# Editing a nanobody against endoribonuclease YbeY

Our target is endoribonuclease YbeY from Actinomycetota: MIDVEVDNRSGVAVDAAAAVALARRVLAEEGIEQAELGIAFVGPDEIRALKAEHLGVDEATDVLSFPIDGRDELPEGVPRALGDVVVCPQVVGDEWRWPLVHGLLHLLGYGHGREMESRERALLGMTA

Our starting nanobody, numbered sequentially rather than by an antibody scheme: EVQLVESGGRLVRTGGSLRLSCAASGRTGSVNAMGWFRQAPGKEREVVAAIYWIIRRTWHADFVKGRFTISRDNAKNTVYLQMNSLKPEDTAVYYCAAKSYDLRTDKKHDYWGQGTQVTVSS

Predicted structure:
Amino acid sequence: MIDVEVDNRSGVAVDAAAAVALARRVLAEEGIEQAELGIAFVGPDEIRALKAEHLGVDEATDVLSFPIDGRDELPEGVPRALGDVVVCPQVVGDEWRWPLVHGLLHLLGYGHGREMESRERALLGMTA
Amino acid sequence: EVQLVESGGRLVRTGGSLRLSCAASGRTGSVNAMGWFRQAPGKEREVVAAIYWIIRRTWHADFVKGRFTISRDNAKNTVYLQMNSLKPEDTAVYYCAAKSYDLRTDKKHDYWGQGTQVTVSS
Repeated sequence: MIDVEVDNRSGVAVDAAAAVALARRVLAEEGIEQAELGIAFVGPDEIRALKAEHLGVDEATDVLSFPIDGRDELPEGVPRALGDVVVCPQVVGDEWRWPLVHGLLHLLGYGHGREMESRERALLGMTA
Repeated sequence: EVQLVESGGRLVRTGGSLRLSCAASGRTGSVNAMGWFRQAPGKEREVVAAIYWIIRRTWHADFVKGRFTISRDNAKNTVYLQMNSLKPEDTAVYYCAAKSYDLRTDKKHDYWGQGTQVTVSS
């Protein structure tokens, strides 16, 4: 069971159902059958504050990821909490799918580099 | 580094109530989840409840649903576990735990408190 919670605090309309569907597809393609995660859409001031608080850099950004369990081995009965992805629609515009996929892969333990870029292209390009 | 200090564990009768507290101090800015675990003598540690920072959601194990509630005091970096309708099988050492993720280094850290004893008498 994939439990995706969406919280839109950005002040602009977002297609939450599409975001949930994309997250479920990414997790299915990545072999995740049970997990909980959150997707937050926030305004530029809020994502800037989160970045400053967690990275010490005071600048706007398109996406932040806050991993928790990833693919770690978990004790029996412990739910897999992947973490949260925070997206700023005002920064990303209509191309919000790419930053969301990027953030989800980061929750799953991908680092920046060739492997993540390959998976991003596979997940996004196959629908074109 | 994050330090966690639990308090509030004591002896209580079956059917009674108890509130546990966990105070976090130190470099708490990178903490993105906190929770409660418990361990009874001779048993493995098990998760009781969790609370998440960024999207502010909670989770409770099935064996405590309707009886225990995790909550957070945003102003004090303190997490609580309200325990109602206590049963002898709830007797355990209760541990506070926190997970942090440092965005600058991509490092995850787990932190644990020292534990607080809860004993539920018949």

Every structure and outcome here is a computed prediction, and none is a laboratory measurement.

## CDR2 and the target's strands

We begin with Ile55Val, in CDR2, which leaves the nanobody a far stronger predicted binder. Isoleucine rests against the target's Glu5, Gly38, Ile39 and Asp84. Valine keeps those neighbors, adds Ala40, and hydrogen-bonds through its backbone to Asp84. Elsewhere, binder Arg104 gains a hydrogen bond to the backbone of target Leu55. Valine is still β-branched but one carbon smaller, so it may let the loop settle closer to the strands. This mutant becomes the parent sequence, the design we edit and compare against.

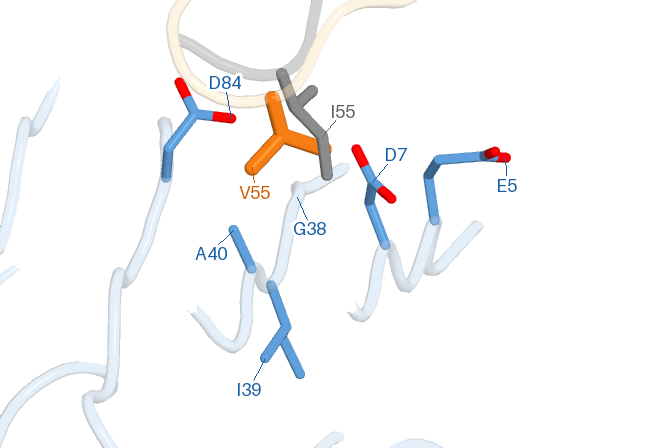
Ile55Val beside target Glu5, Gly38, Ile39, Ala40 and Asp84, with the old side chain gray, the new one orange and target residues blue. Throughout, dashed lines are the polar contacts of just the one model drawn; the text follows the consensus of the predictions, so the two can differ.

## Around target Phe66 and the adjoining loop

The mutant Gly29Ser + Asn32Phe + Tyr101Ile + Asp106Gly is expected to associate less readily than the parent sequence. In CDR1, position 29 trades a hydrogen bond with target His54 for one with Glu53's backbone. Phe32 lies against target Phe66, Pro67 and Ile68 but cannot make asparagine's hydrogen bond to the Pro67 backbone. In CDR3, Ile101 adds contact with target Phe66, Gly106 makes no lasting contact, and the unedited Lys108 loses its salt bridge to target Asp72. That loss may outweigh the new packing, though we cannot blame any one edit.

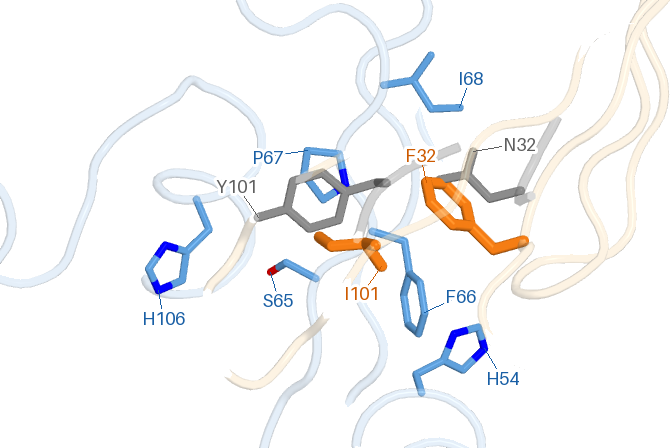
Tyr101Ile and Asn32Phe near target Phe66, Pro67 and Ile68.

In the modelled complex, the CDR1 mutant Ala33Arg binds far less favorably than the parent sequence. Alanine only grazes target Ile68, whereas arginine packs against it and pairs with Asp69. Locally that looks attractive, and binder Tyr52 even gains a hydrogen bond to target Glu36. But the binder's Val55, Arg57 and Arg104 lose hydrogen bonds to target Asp84, Gly83 and Leu55, respectively. Perhaps fitting arginine into this particular parent shifts the other loops. We keep the parent.

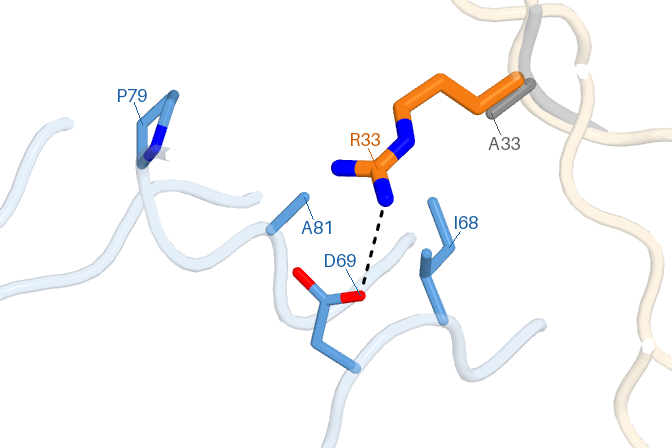
Ala33Arg with target Ile68, Asp69, Pro79 and Ala81.

Asn32Leu + Asp106Glu + Lys108Arg gives us a stronger predicted binder. Leu32 exchanges the hydrogen bond to target Pro67 for nonpolar contact with Phe66, while staying against Ile68. Glu106 has no steady partner. Arg108 keeps lysine's salt bridge to target Asp72 and its bond to the Ile68 backbone, and adds one to the Asp69 backbone, although binder Arg104 loses its bond to target Leu55. Arginine's broad, donor-rich tip plausibly suits this acidic loop. The credit belongs to the set, and all three edits enter the parent sequence.

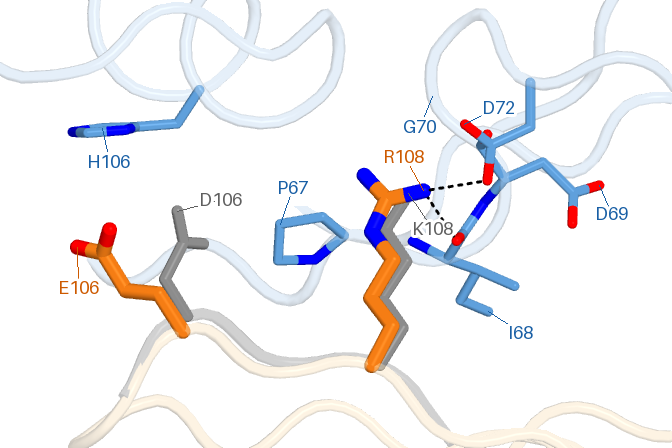
Lys108Arg and Asp106Glu with target Ile68, Asp69, Asp72 and His106.

## CDR3 between the target's helix and loop

With Leu103Val, the nanobody is predicted to associate less readily than the parent sequence. Leucine spans from His54 and Leu55, on a target helix, to Phe66 on a strand. The shorter valine reaches only the helix, and binder Val55 also loses its backbone bond to target Asp84. Reach seems to matter here.

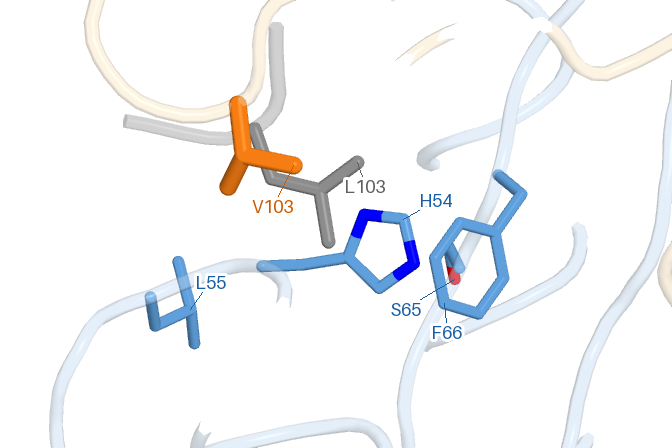
Leu103Val among target His54, Leu55, Ser65 and Phe66.

In the computed complex, Leu103Gln binds about as favorably as the parent sequence. Glutamine also holds the helix and loses target Phe66, but it hydrogen-bonds to the backbone of Ser65. A polar link to the strand may therefore stand in for a nonpolar one. With no clear gain, leucine stays.

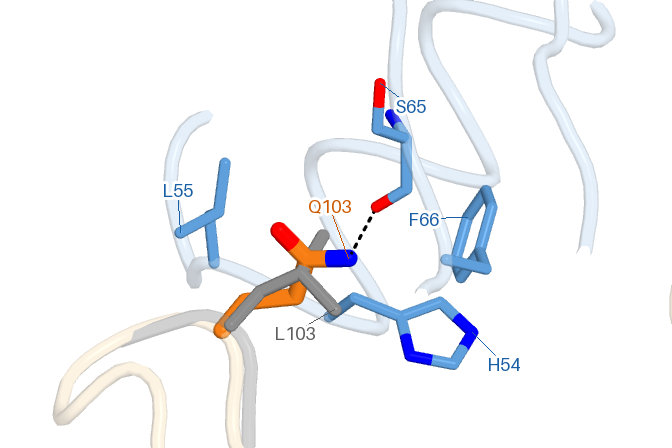
Leu103Gln among target His54, Leu55, Ser65 and Phe66.

Arg108Gln leaves the nanobody a weaker binder in the prediction. Glutamine still hydrogen-bonds to the target backbone, now at Pro67 and Ile68, but a neutral amide cannot make the salt bridge to Asp72. Binder Lys99 also loses its bridge to target Asp69, and binder Val55 its bond to Asp84. This suggests that the acidic loop favors positive charge as well as hydrogen-bond donors, and we keep arginine.

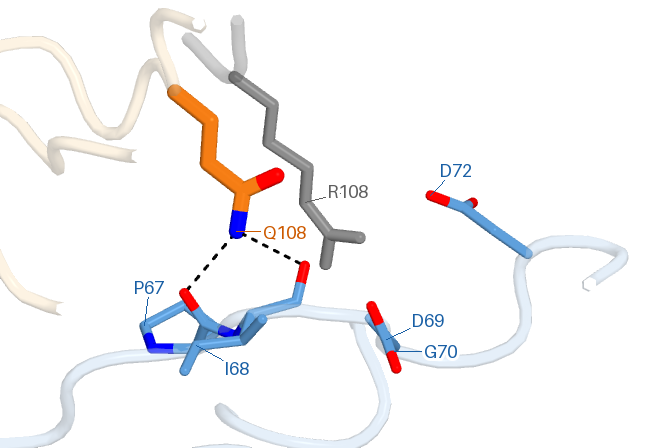
Arg108Gln beside target Pro67, Ile68, Asp69 and Asp72.

## Across the strands and the acidic loop

The CDR2 mutant Tyr52Trp + Ile54Thr + Arg57Glu is expected to associate far less readily than the parent sequence. Trp52 trades target Glu36 for Pro79, and Thr54 loses target Phe66. In the parent, Arg57 forms salt bridges with target Glu36 and Asp84; glutamate finds no stable contact. Binder Val55 loses part of its grip on the strands too. Charge repulsion is a likely contributor, though it is not tested alone.

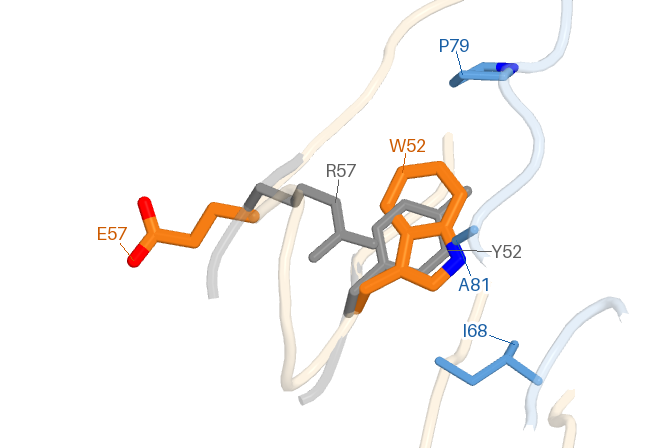
Arg57Glu and Tyr52Trp with target Ile68, Pro79 and Ala81, the old binder overlaid on the new pose.

Modelled with the target, Leu32Ile + Lys99His + Tyr101Ile + Arg104Gln binds far less favorably than the parent sequence. Ile32 keeps target Phe66 but loses Ile68. His99 touches target Ile68 and bonds to the Pro67 backbone, but gives up the salt bridge to Asp69. Ile101 stays on target Pro67, and Gln104 adds a bond to the target's Leu55 backbone. Removing positive charge may hurt, but these mixed changes do not fully explain so large a drop.

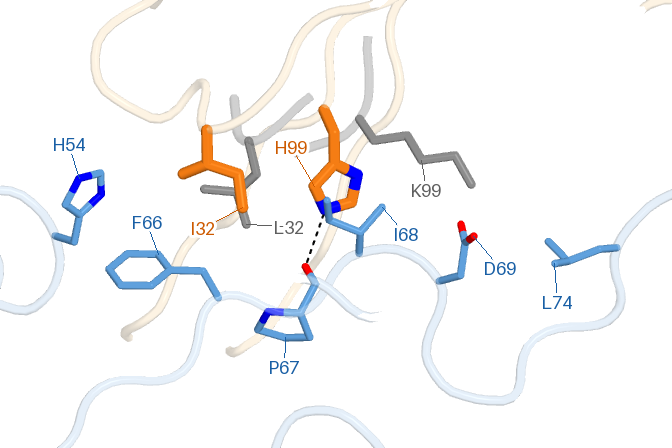
Leu32Ile and Lys99His near target Phe66, Pro67, Ile68 and Asp69.

Gly29Phe + Ala33Arg + Lys99Arg + Leu103Met makes the nanobody a stronger predicted binder. Phe29 covers target Glu53 and His54, where glycine hardly made contact. Arg33 again meets target Ile68 and Asp69. Arg99 bridges to both Asp69 and Asp72 and bonds to the Ile68 backbone, while the flexible Met103 keeps leucine's partners and adds target Leu64. All four edits enter the parent sequence.

Notice that Ala33Arg, so costly alone in an earlier parent, now belongs to a favorable set, so its effect may depend on its neighbors. Notice also that binder Val55 loses its backbone bond to target Asp84, so a design can improve without that bond.

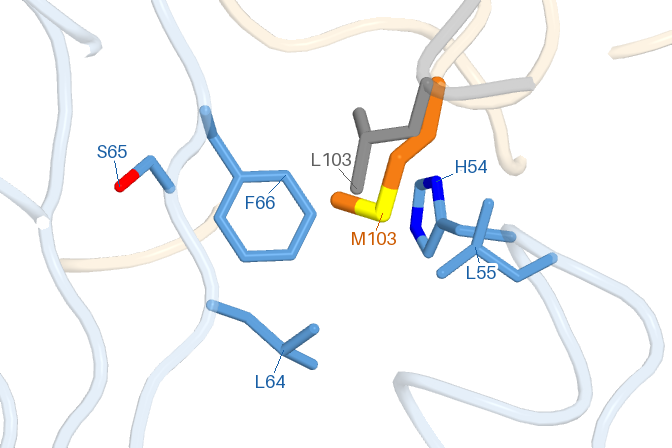
Leu103Met with target His54, Leu55, Leu64 and Phe66.

Arg33Ser + Ile54Leu + Arg57Lys + Tyr101Arg is predicted to associate far less readily than this new parent. Ser33 loses the salt bridge to target Asp69. Leu54 retains isoleucine's partners, and Arg101 adds bonds to the target backbone at Pro67 and Ile68. Lys57 keeps a positive charge, yet pairs with target Asp3 instead of Glu36 and Asp84. Arginine's forked tip may be what spans those two acids, though the loss at position 33 could matter too.

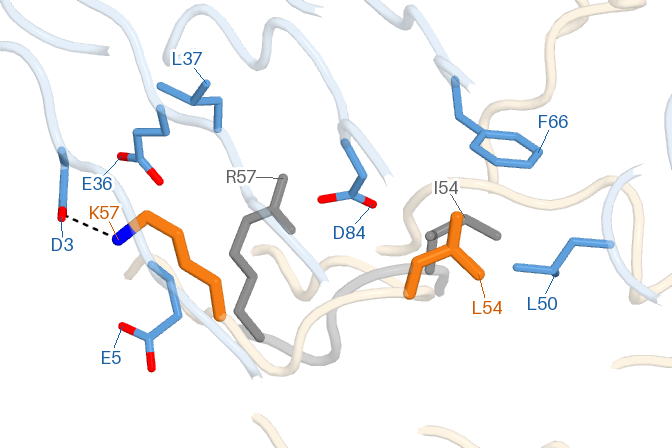
Arg57Lys and Ile54Leu with target Asp3, Glu36, Phe66 and Asp84.

Arg33Ile + Ile54Trp + Val55Lys + Arg57Asp leaves us with a far weaker predicted binder. Ile33 touches target Ile68 but cannot pair with Asp69, and binder Arg99 loses that partner as well. The bulky Trp54 leaves target Phe66 for Ala40, Leu50 and Val86. Lys55 keeps only target Glu5 from valine's patch, and Asp57 makes no sustained contact. CDR2 probably now mismatches the strands in both shape and charge.

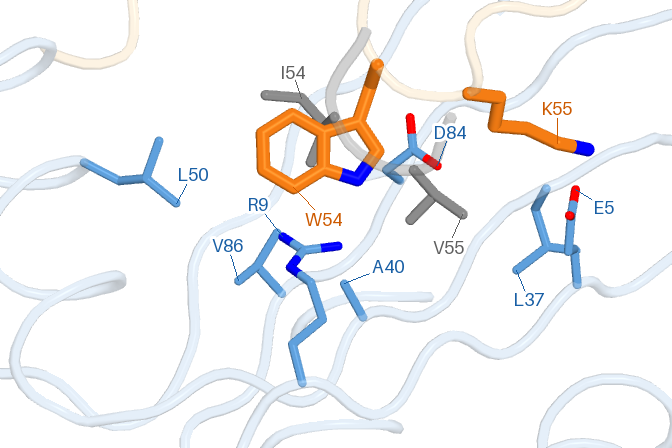
Ile54Trp and Val55Lys near target Glu5, Ala40, Leu50, Asp84 and Val86.

## CDR1 and its partners

In the modelled complex, Arg33Tyr binds less favorably than the parent sequence. Tyrosine preserves packing against target Ile68 but not the bridge to Asp69, and binder Arg99 loses its bridge to Asp72. In this setting, arginine's charge seems to offer something that bulk alone does not, and it stays.

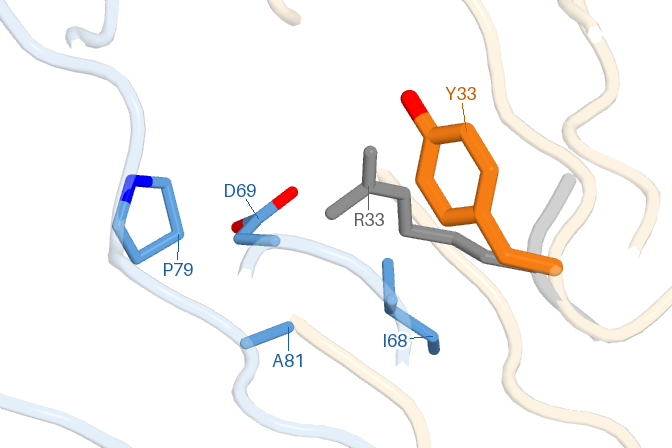
Arg33Tyr with target Ile68, Asp69, Pro79 and Ala81.

The Phe29Val mutant is expected to associate about as readily as the parent sequence. Valine stays against target Glu53 and lets go of His54, which suggests that the ring's extra contact with the helix contributes little. We retain phenylalanine.

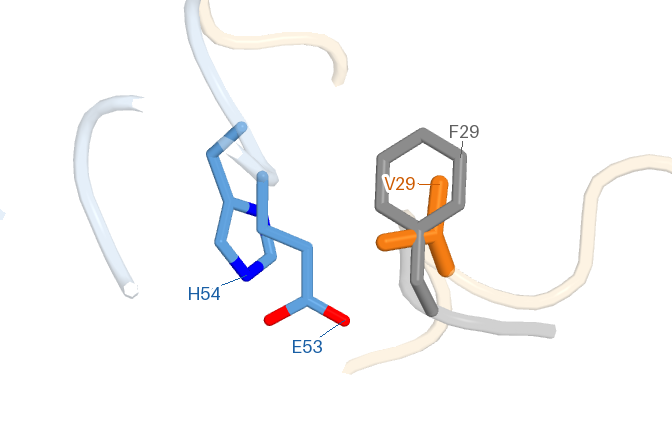
Phe29Val beside target Glu53 and His54.

Phe29Asn + Arg33Asn + Arg57Lys + Arg108Leu leaves the nanobody a far weaker binder by prediction. Its placement on the target is too uncertain for us to read new contacts. In the parent, the replaced arginines pair with target Asp69, Glu36, Asp84 and Asp72, so disturbing both acidic patches together is a plausible cause.

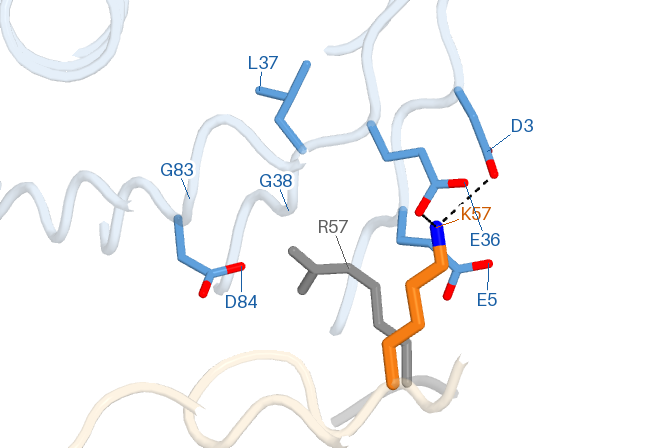
Arg57Lys with target Glu36, Leu37 and Asp84.

## What YbeY asks of a binder

The best design carries Gly29Phe + Asn32Leu + Ala33Arg + Ile55Val + Lys99Arg + Leu103Met + Asp106Glu + Lys108Arg. It is predicted to bind far better than the starting nanobody, with a confidently modelled interface.

Its sequence: EVQLVESGGRLVRTGGSLRLSCAASGRTFSVLRMGWFRQAPGKEREVVAAIYWIVRRTWHADFVKGRFTISRDNAKNTVYLQMNSLKPEDTAVYYCAARSYDMRTEKRHDYWGQGTQVTVSS

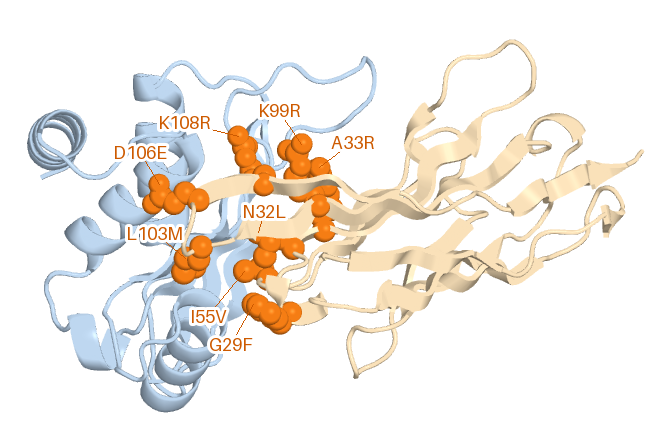
The whole final complex, with the target pale blue, the binder pale orange and side chains that differ from the start as orange spheres.

The predictions favor arginines facing two acidic patches. Binder Arg57 meets target Glu36 and Asp84, while binder Arg33, Arg99 and Arg108 engage the loop bearing Asp69 and Asp72. Single edits support arginine at 108, and at 33 only in the later sequence. The evidence at 57 and 99 comes from combined edits.

They also favor well-fitted nonpolar side chains. The clearest case is the compact valine at binder position 55, against the target's strands. Binder Leu32, Ile54 and Met103 gather around target Phe66, and position 103 seems to need enough length to link helix and strand, which even glutamine can supply. Position 29 accepts valine about as well as phenylalanine.

Finally, the predictions argue against acids at binder position 57, shortening 103 to valine, and stripping positive charge from the residues facing the acidic loop. They also suggest judging each new contact across the whole interface, because an attractive salt bridge can come with losses in other loops.